The target is a SIR2 family NAD-dependent protein deacylase from Blautia. The site combines a helical surface with neighboring loops, and the binder is a 64-residue minibinder with three helices and a C-terminal tail. Every structure and binding effect described here is computed rather than measured.

Target sequence: MGITEKKLEVLQRMLDESTYTVALCGSGVVKECGQRTLKAPQMAYEVEEQYGVSPEEMFTTVYYHNRTAQFFEFYREEILKKLAKVTETAKALKKMETAGKLQCIIDSNIYQQMKCGGCNNVIALHGSIYENTCPHCGREYSMEYIRDSEKIPRCESCGTVIRPGVKLFGEMMNSMIMSEASRQIEQADVLLLLGTSIGSEVYSKYLNYFEGRYLILIHKERQFLDERADLLILEEPRKVLEKLKF

Starting binder: SPERKEKLRRFREVLEEFFAKNGPVPQEQLIALAEDFARKNGFTEEELQMLKDIVSPPNPFASL

A model of the two together, with the target as the first chain:
């Protein structure tokens, strides 16, 4: 299509000319490969029917500590056992990274798809399903250890309940992840938003740190404030990024 | 602006030192740190809000 080809040429030029490119990945990069997100309305309905509370309430330190068995049942059944394949976006970002055309990926998703696809410099803003630890002794446990557990997964060394690597609302904060994310965005010449928007509840306040040349949006559905982008492509990130040459 | 970048850089250093010394803390302590730093260093209200954003994570569910 002519319009798509023209925008692809502009995208390619902006990325080639960039001195420092940072990508911000939102839920759209996992939705494109069929990952059911926790925010989806059908998910919220099903979880409330089965567990008596919303997924948002379950993803809190209060719920984790007070209803631990229910938290892990939800976590295993609705998240760990229902993982989609790794998105082709991850392969494209790996190629960009290898070519020196992508300096940092900030990912708000918990699935670590960018690392699973081979990317190295990834800030996992909300942690991940893979980085699980015993809070008492620090021993690490795989995603599969939790996925295949019954009731409440415990440390084999000390019996302490395993703390999943995903960030929960209300936990005591180590702000260094957010400090580094803001530093990366401040350094960016090009800021590439993939499967997220300027109005994102996660990313919108970090955009105040961006002082570079081009803000680029690639997402499937038109969103609020899209007109503020220097380049907007209304398409799945995987379909756009696979066409780039590096 | 160069002045804002330097103010933010200094705050990030203060935050790094604070975390190295104290580890993870309740969010209100980090907000107090940001407010104290802003008062001592002449931050505008916008700049203070930028500091608070660094120490106030978004709702992790909102991106999931």
């Amino acid at each position: 299509m002519g319009i798509t080809e023209k925008k692809l040429e502009v995208l390619q030029r902006m990325l080639d000319e960039s001195t420092y490119t940072v990508a911000l990945c939102g839920s759209g990069v996992v939705k494109e490969c069929g990952q059911r997100t926790l925010k989806a309305p059908q998910m919220a309905y099903e979880v409330e029917e089965q567990y008596g509370v919303s997924p948002e309430e379950m993803f809190t330190t209060v719920y984790y500590h007070n209803r631990t068995a229910q938290f892990f049942e939800f976590y295993r059944e609705e998240i760990l056992k229902k993982l989609a394949k790794v998105t082709e976006t991850a392969k494209a970002l790996k190629k960009m990274e290898t070519a020196g055309k992508l300096q940092c990926i900030i990912d708000s998703n918990i699935y670590q798809q960018m690392k699973c696809g081979g990317c190295n410099n990834v800030i996992a803003l909300h942690g991940s399903i893979y980085e699980n630890t015993c809070p008492h002794c620090g021993r690490e446990y795989s995603m599969e250890y939790i996925r295949d557990s019954e009731k409440i997964p415990r440390c084999e060394s000390c019996g302490t309940v395993i703390r999943p690597g995903v960030k929960l609302f209300g936990e005591m904060m180590n702000s260094m992840i957010m400090s580094e994310a803001s530093r990366q965005i401040e350094q960016a010449d090009v800021l590439l938003l993939l499967g997220t928007s300027i109005g994102s509840e996660v990313y919108s306040k970090y955009l105040n740190y961006f002082e570079g040349r081009y803000l680029i949006l690639i997402h499937k559905e038109r969103q609020f404030l899209d007109e503020r982008a220097d380049l907007l492509i209304l398409e799945e990130p995987r379909k756009v990024l696979e066409k780039l040459k590096f | 602006s160069p002045e804002r970048k330097e103010k933010l850089r200094r705050f990030r250093e203060v935050l790094e030192e604070f975390f190295a010394k104290n580890g993870p803390v309740p969010q209100e302590q980090l907000i107090a740190l940001a407010e104290d730093f802003a008062r001592k260093n002449g931050f505008t209200e916008e700049e203070l809000q930028m500091l608070k954003d660094i120490v106030s994570p978004p709702n992790p569910f909102a991106s999931l």

Each mutant is made from, and compared with, the best design so far, called the baseline. All replacements are in the binder.

## Mutant 1

Glu16, in helix 1, rests against target Met176. Is Glu16Lys expected to strengthen, weaken or preserve binding?

Prediction: It strengthens binding, by this estimate. Lys16 still meets Met176 and a few contacts elsewhere disappear, so the contacts do not explain the gain. Lys16 joins the baseline.

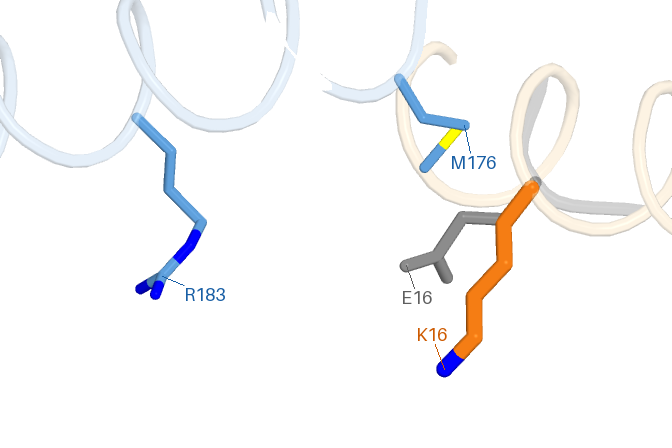
Glu16Lys, with the old side chain gray, the new one orange, and target Met176 and Arg183 blue. In every panel, a dashed line is a polar contact in that particular model; some don't hold up in repeat predictions, and the text doesn't count them.

## Mutant 2

Pro58, in the tail, lies against target His126 and Val202. How does Pro58Leu stack up against the baseline on predicted binding?

Prediction: Behind it. The binder shifts, Leu58 meets target Met172 instead, and binder Val25 loses its backbone hydrogen bond to target Met173. Proline's rigid ring may keep the tail in register.

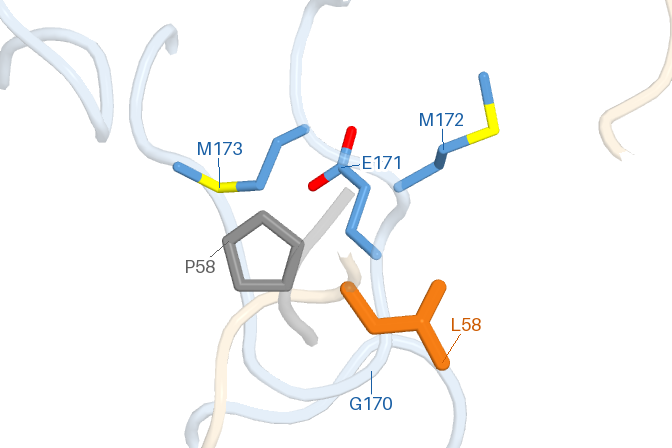
Pro58Leu near target Met172 and Met173, with the old binder overlaid on the new pose.

## Mutant 3

Met50, in helix 3, touches target Tyr209 and hydrogen-bonds to it through the backbone. In the model, is Met50Val affinity-enhancing, affinity-reducing or affinity-neutral?

Prediction: Strongly affinity-reducing. Val50 keeps both interactions, so the contacts offer little explanation. Valine branches close to the backbone and may suit this helix less well than methionine.

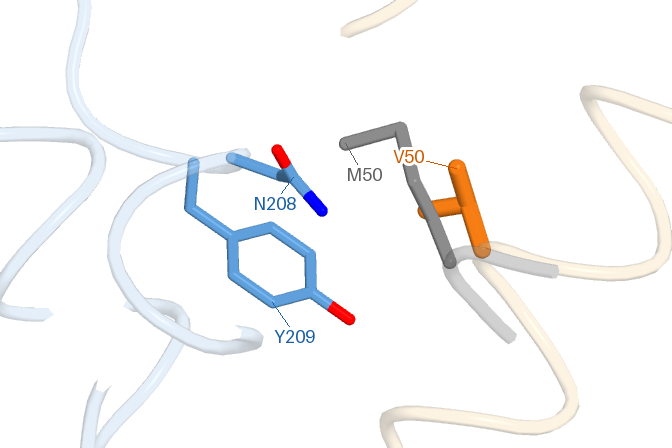
Met50Val beside target Asn208 and Tyr209.

## Mutant 4

Leu15, in helix 1, grazes target Ser175, Met176 and Ser179, while tail residue Pro57 sits against target Met173 and Met178. Could Leu15Lys + Pro57Asp boost predicted affinity?

Prediction: No, it likely reduces binding greatly. No reliable bound arrangement emerges. Putting charges near the target's nonpolar methionines may be costly, but neither replacement can be blamed individually.

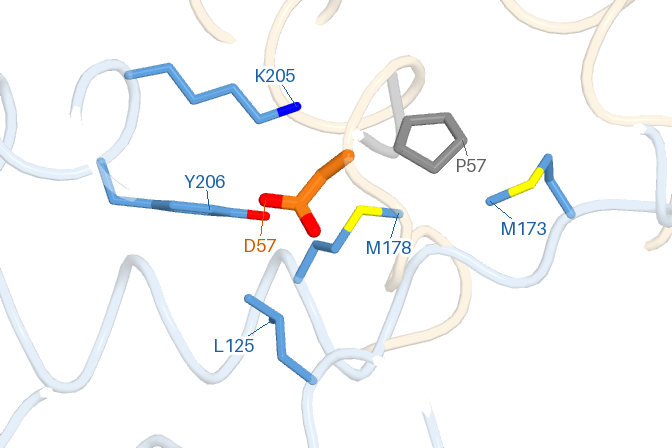
Pro57Asp overlaid on the earlier pose, near target Met173, Met178 and Tyr206.

## Mutant 5

Leu15 only skims the target, whereas tail residue Pro60 contacts target Lys167 and Phe169. What is the best estimate for Leu15Ile + Pro60Met: stronger, weaker or unchanged binding?

Prediction: Much weaker, by this estimate. Ile15 touches target Ser175, and Met60 adds target His126 and Leu168 to proline's partners. These contacts do not account for the loss. A looser tail or a less stable helix might, but the two effects cannot be separated.

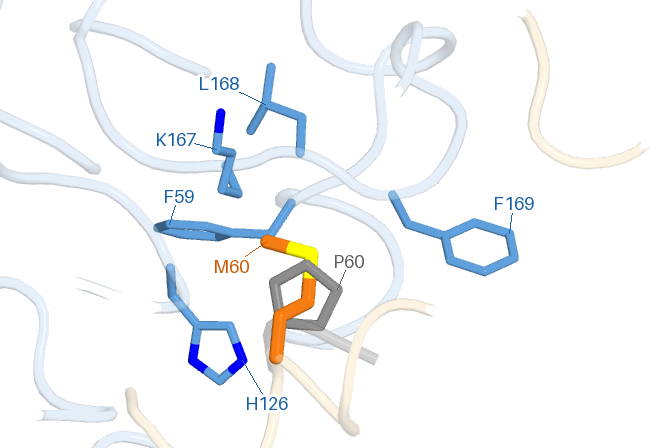
Pro60Met among target His126, Lys167, Leu168 and Phe169.

## Mutant 6

Arg12, in helix 1, forms a salt bridge with target Glu186, hydrogen-bonds to target Ser179 and Ser182, and leans on target Arg183. Ile54, in helix 3, contacts target Ser179 and Tyr209. How does Arg12Ser + Ile54His compare with the baseline on modelled binding?

Prediction: Far behind it. The binder cannot be placed with confidence. Serine is probably too short for arginine's polar network, and histidine may fit poorly in isoleucine's place; either or both could be responsible.

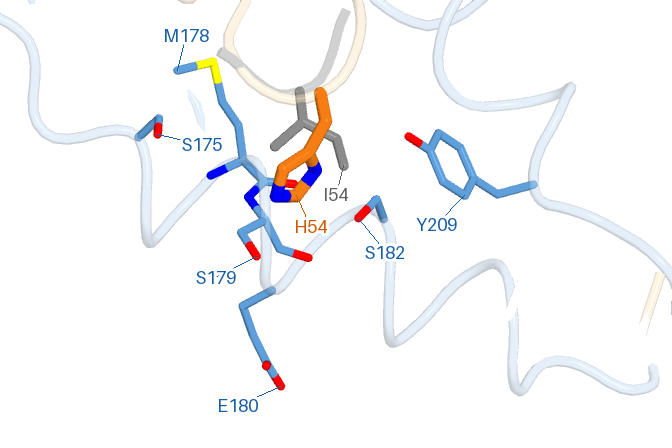
Ile54His overlaid on the earlier pose, near target Met178, Ser179, Ser182 and Tyr209.

## Mutant 7

Pro24, in the loop after helix 1, lies along target Met172, Met173 and Asn174. Is Pro24Glu predicted to be affinity-enhancing, affinity-reducing or affinity-neutral?

Prediction: Affinity-reducing. Glu24 touches the same residues, so the cost may come from losing proline's restraint on the loop or from bringing charge beside methionines.

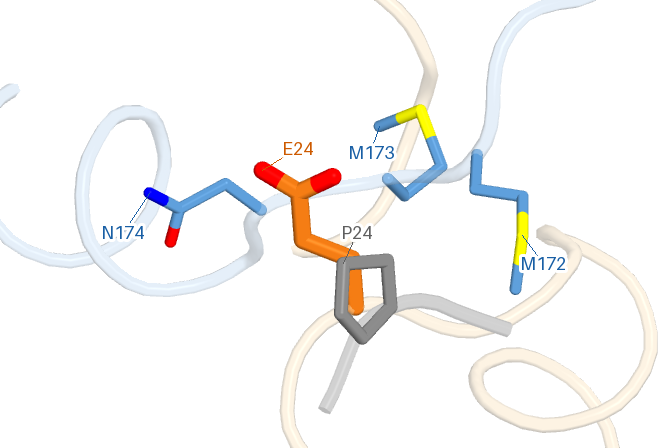
Pro24Glu alongside target Met172, Met173 and Asn174.

## Mutant 8

Leu30, in helix 2, only brushes target Met173 and Ser175. Could Leu30Tyr raise the computed affinity?

Prediction: No, it likely reduces binding. Tyr30 settles against both residues and hydrogen-bonds to the backbone of Met173. The added contacts leave the loss unexplained, though the larger ring may crowd the binder's own fold.

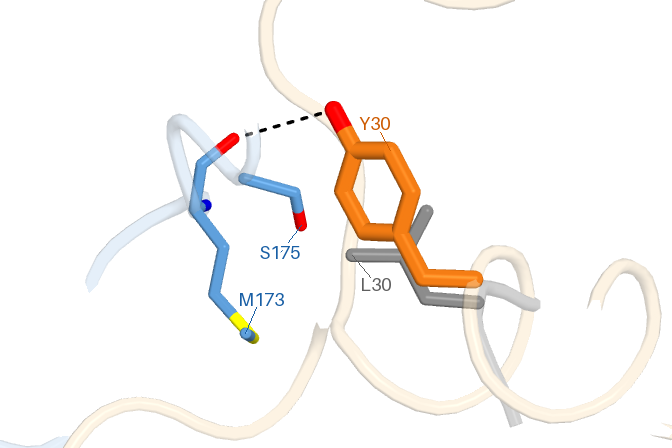
Leu30Tyr next to target Met173 and Ser175.

## Mutant 9

Phe19, in helix 1, covers target Asn174, Ser175 and Met176, and loop residue Pro24 borders target Met172 through Asn174. Would you expect Phe19Asp + Pro24Glu to strengthen, weaken or preserve binding?

Prediction: It weakens binding greatly, by this estimate. Asp19 retains only target Met176, Glu24 retains only target Met172, and binder Val25 loses its backbone bond to target Met173. Pro24Glu alone costs less, suggesting that replacing the aromatic ring with a charge adds to the damage.

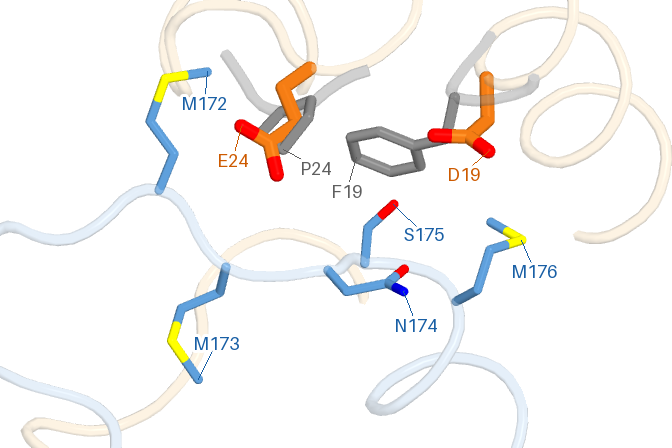
Phe19Asp + Pro24Glu along target Met172 through Met176.

## Mutant 10

Phe61, in the tail, nestles among target Leu38, Lys39, Pro55 and Glu56. Where does Phe61Tyr stand against the baseline on predicted binding?

Prediction: Far behind it. The mutant has no dependable pose from which to read contacts. Tyrosine adds only a hydroxyl, so this spot may lack room or a partner for that polar group.

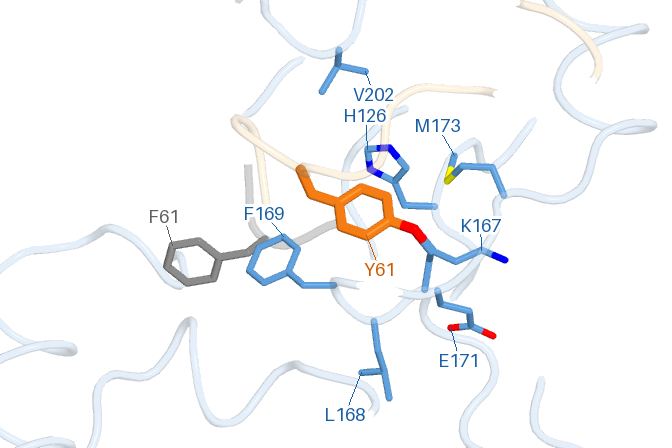
Phe61Tyr shown with target His126, Lys167, Leu168 and Phe169.

## Mutant 11

Ser63, in the tail, fits against target Ser108 and His126, hydrogen-bonding to both. Which category does the model give Ser63Gln: affinity-enhancing, affinity-reducing or affinity-neutral?

Prediction: Strongly affinity-reducing. Gln63 loses both hydrogen bonds, makes one to the backbone of target Lys167, and touches target Ile110 and His126. The longer side chain probably overshoots serine's partners.

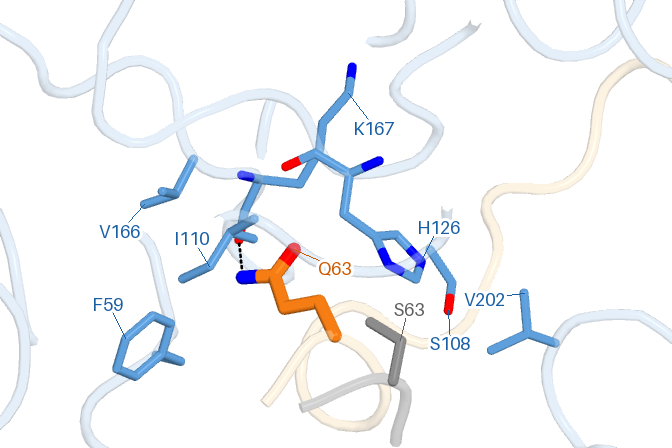
Ser63Gln among target Ser108, Ile110, His126 and Lys167.

## Mutant 12

Leu64, at the tail's tip, contacts target Leu38, Phe59 and Ile110 and shares a backbone hydrogen bond with Leu38. Could Leu64Phe boost modelled affinity?

Prediction: No, it likely reduces binding. Phe64 gives up those interactions and merely grazes other target residues, including Ser27, Lys39 and Ser200. The ring seems a poor match for leucine's nonpolar niche.

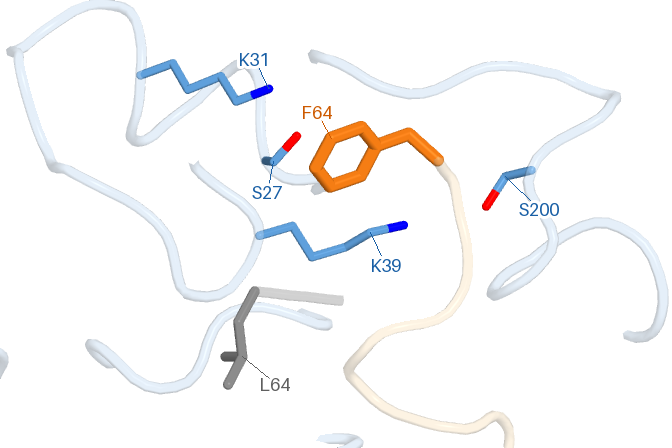
Leu64Phe near target Ser27, Lys39 and Ser200, with the old binder overlaid on the new pose.

## Mutant 13

Arg9, in helix 1, has no consistent target partner, and tail residue Ala62 touches target Glu201. Is Arg9Glu + Ala62Tyr estimated to strengthen, weaken or preserve binding?

Prediction: It strengthens binding, by this estimate. Glu9 forms a salt bridge with target Arg183. Tyr62 keeps the Glu201 contact and gains a backbone hydrogen bond to target Lys39. Better charge pairing and a better-seated tail are both plausible, and neither is tested alone. Both replacements join the baseline.

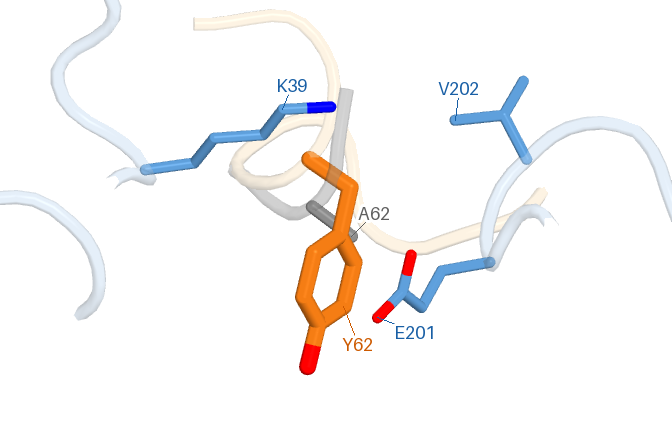
Ala62Tyr beside target Lys39, Glu201 and Val202.

## Mutant 14

Asn59, in the tail, hydrogen-bonds to target Glu56 and touches target Phe169. How does Asn59Phe measure up to the baseline on computed binding?

Prediction: Far behind it. The new ring contacts target His126, Lys167, Leu168 and Phe169, but the hydrogen bond is gone, as is the one between binder Val25 and target Met173. A bulky nonpolar group here may disturb the wider interface.

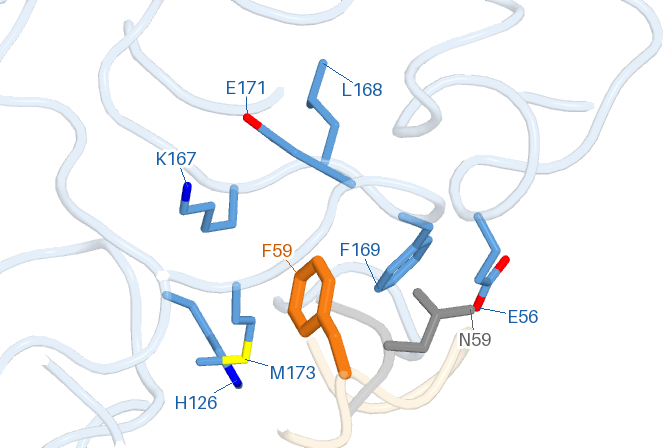
Asn59Phe with target Glu56, His126, Lys167, Leu168 and Phe169.

## Mutant 15

Leu51, in helix 3, scarcely reaches target Tyr209. Is Leu51Ile modelled as affinity-enhancing, affinity-reducing or affinity-neutral?

Prediction: Affinity-enhancing. Ile51 still hardly meets Tyr209, but binder Asp53 gains a backbone hydrogen bond to target Tyr206, and binder Ile54 now reaches target Met178 and Ser182. The benefit is probably indirect, through the seating of helix 3. Ile51 joins the baseline.

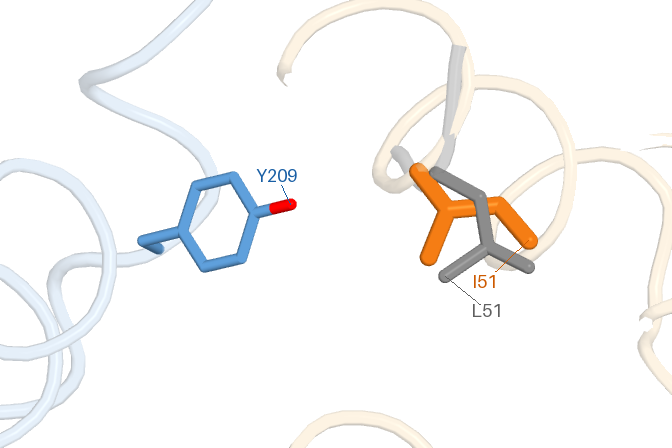
Leu51Ile near target Tyr209.

## Mutant 16

Leu64 now holds the tail's tip against target Leu38 and Phe59, with its backbone bond to Leu38 intact. Could Leu64Gly improve predicted affinity?

Prediction: No, it likely reduces binding. The pose shifts, and Gly64 makes only faint contact with other target residues, such as Ser27, Ser108 and Ser200. Since phenylalanine also falls short, leucine's size and shape appear to matter.

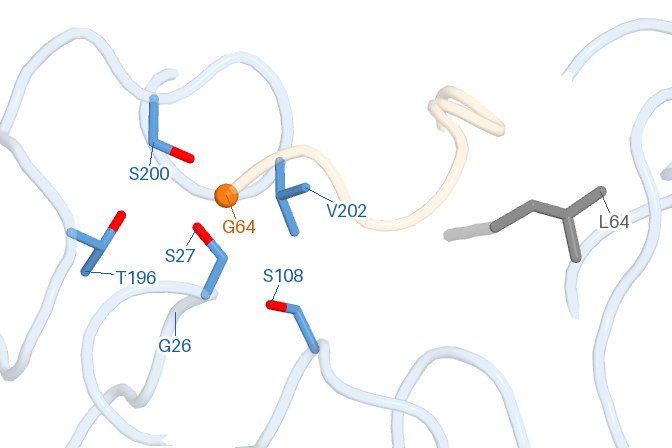
Leu64Gly near target Ser27, Ser108 and Ser200, with the old binder overlaid on the new pose.

## The resulting design

The best design carries Arg9Glu + Glu16Lys + Leu51Ile + Ala62Tyr. It is predicted to bind far better than the starting binder, and its interface is modelled with confidence.

Final sequence: SPERKEKLERFREVLKEFFAKNGPVPQEQLIALAEDFARKNGFTEEELQMIKDIVSPPNPFYSL

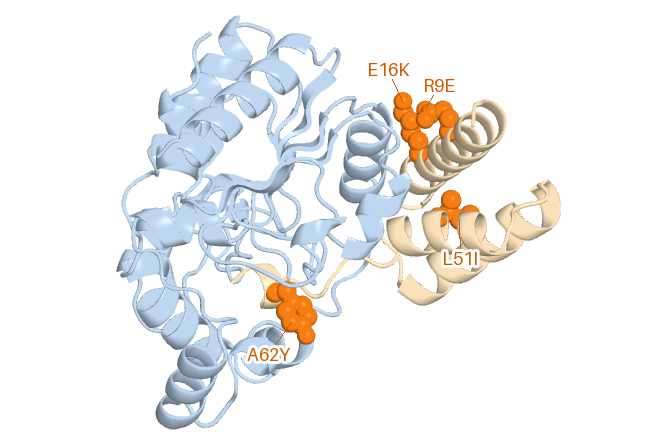
The final complex, with the target pale blue, the binder pale orange and the replaced side chains as orange spheres.

## What the predictions favor

In the tail, the predictions favor precise shapes: proline at 58, a small hydrogen-bonding asparagine at 59, phenylalanine without a hydroxyl at 61, a short serine at 63 for target Ser108 and His126, and leucine at 64 for target Leu38 and Phe59. Binder Pro57 and Pro60 also look worth keeping, though they are tested only in pairs.

Along target Met172 to Met176, they favor the binder's aromatic Phe19 and rigid Pro24, with Val25 pairing backbone to backbone. On the target's helical surface, binder Met50 and Ile54 supply nonpolar contact with target Tyr209, while binder Arg12 and Glu9 complement target Glu186 and Arg183. Evidence for binder positions 9, 12 and 54, and for tyrosine at 62, comes only from paired replacements. Binder Lys16 and Ile51 each help without gaining contacts of their own.

The predictions argue against enlarging the tail's closely fitted side chains, putting acidic residues at binder positions 19 and 24, and using tyrosine at 30 or valine at 50. Extra contacts alone are no assurance of better predicted binding.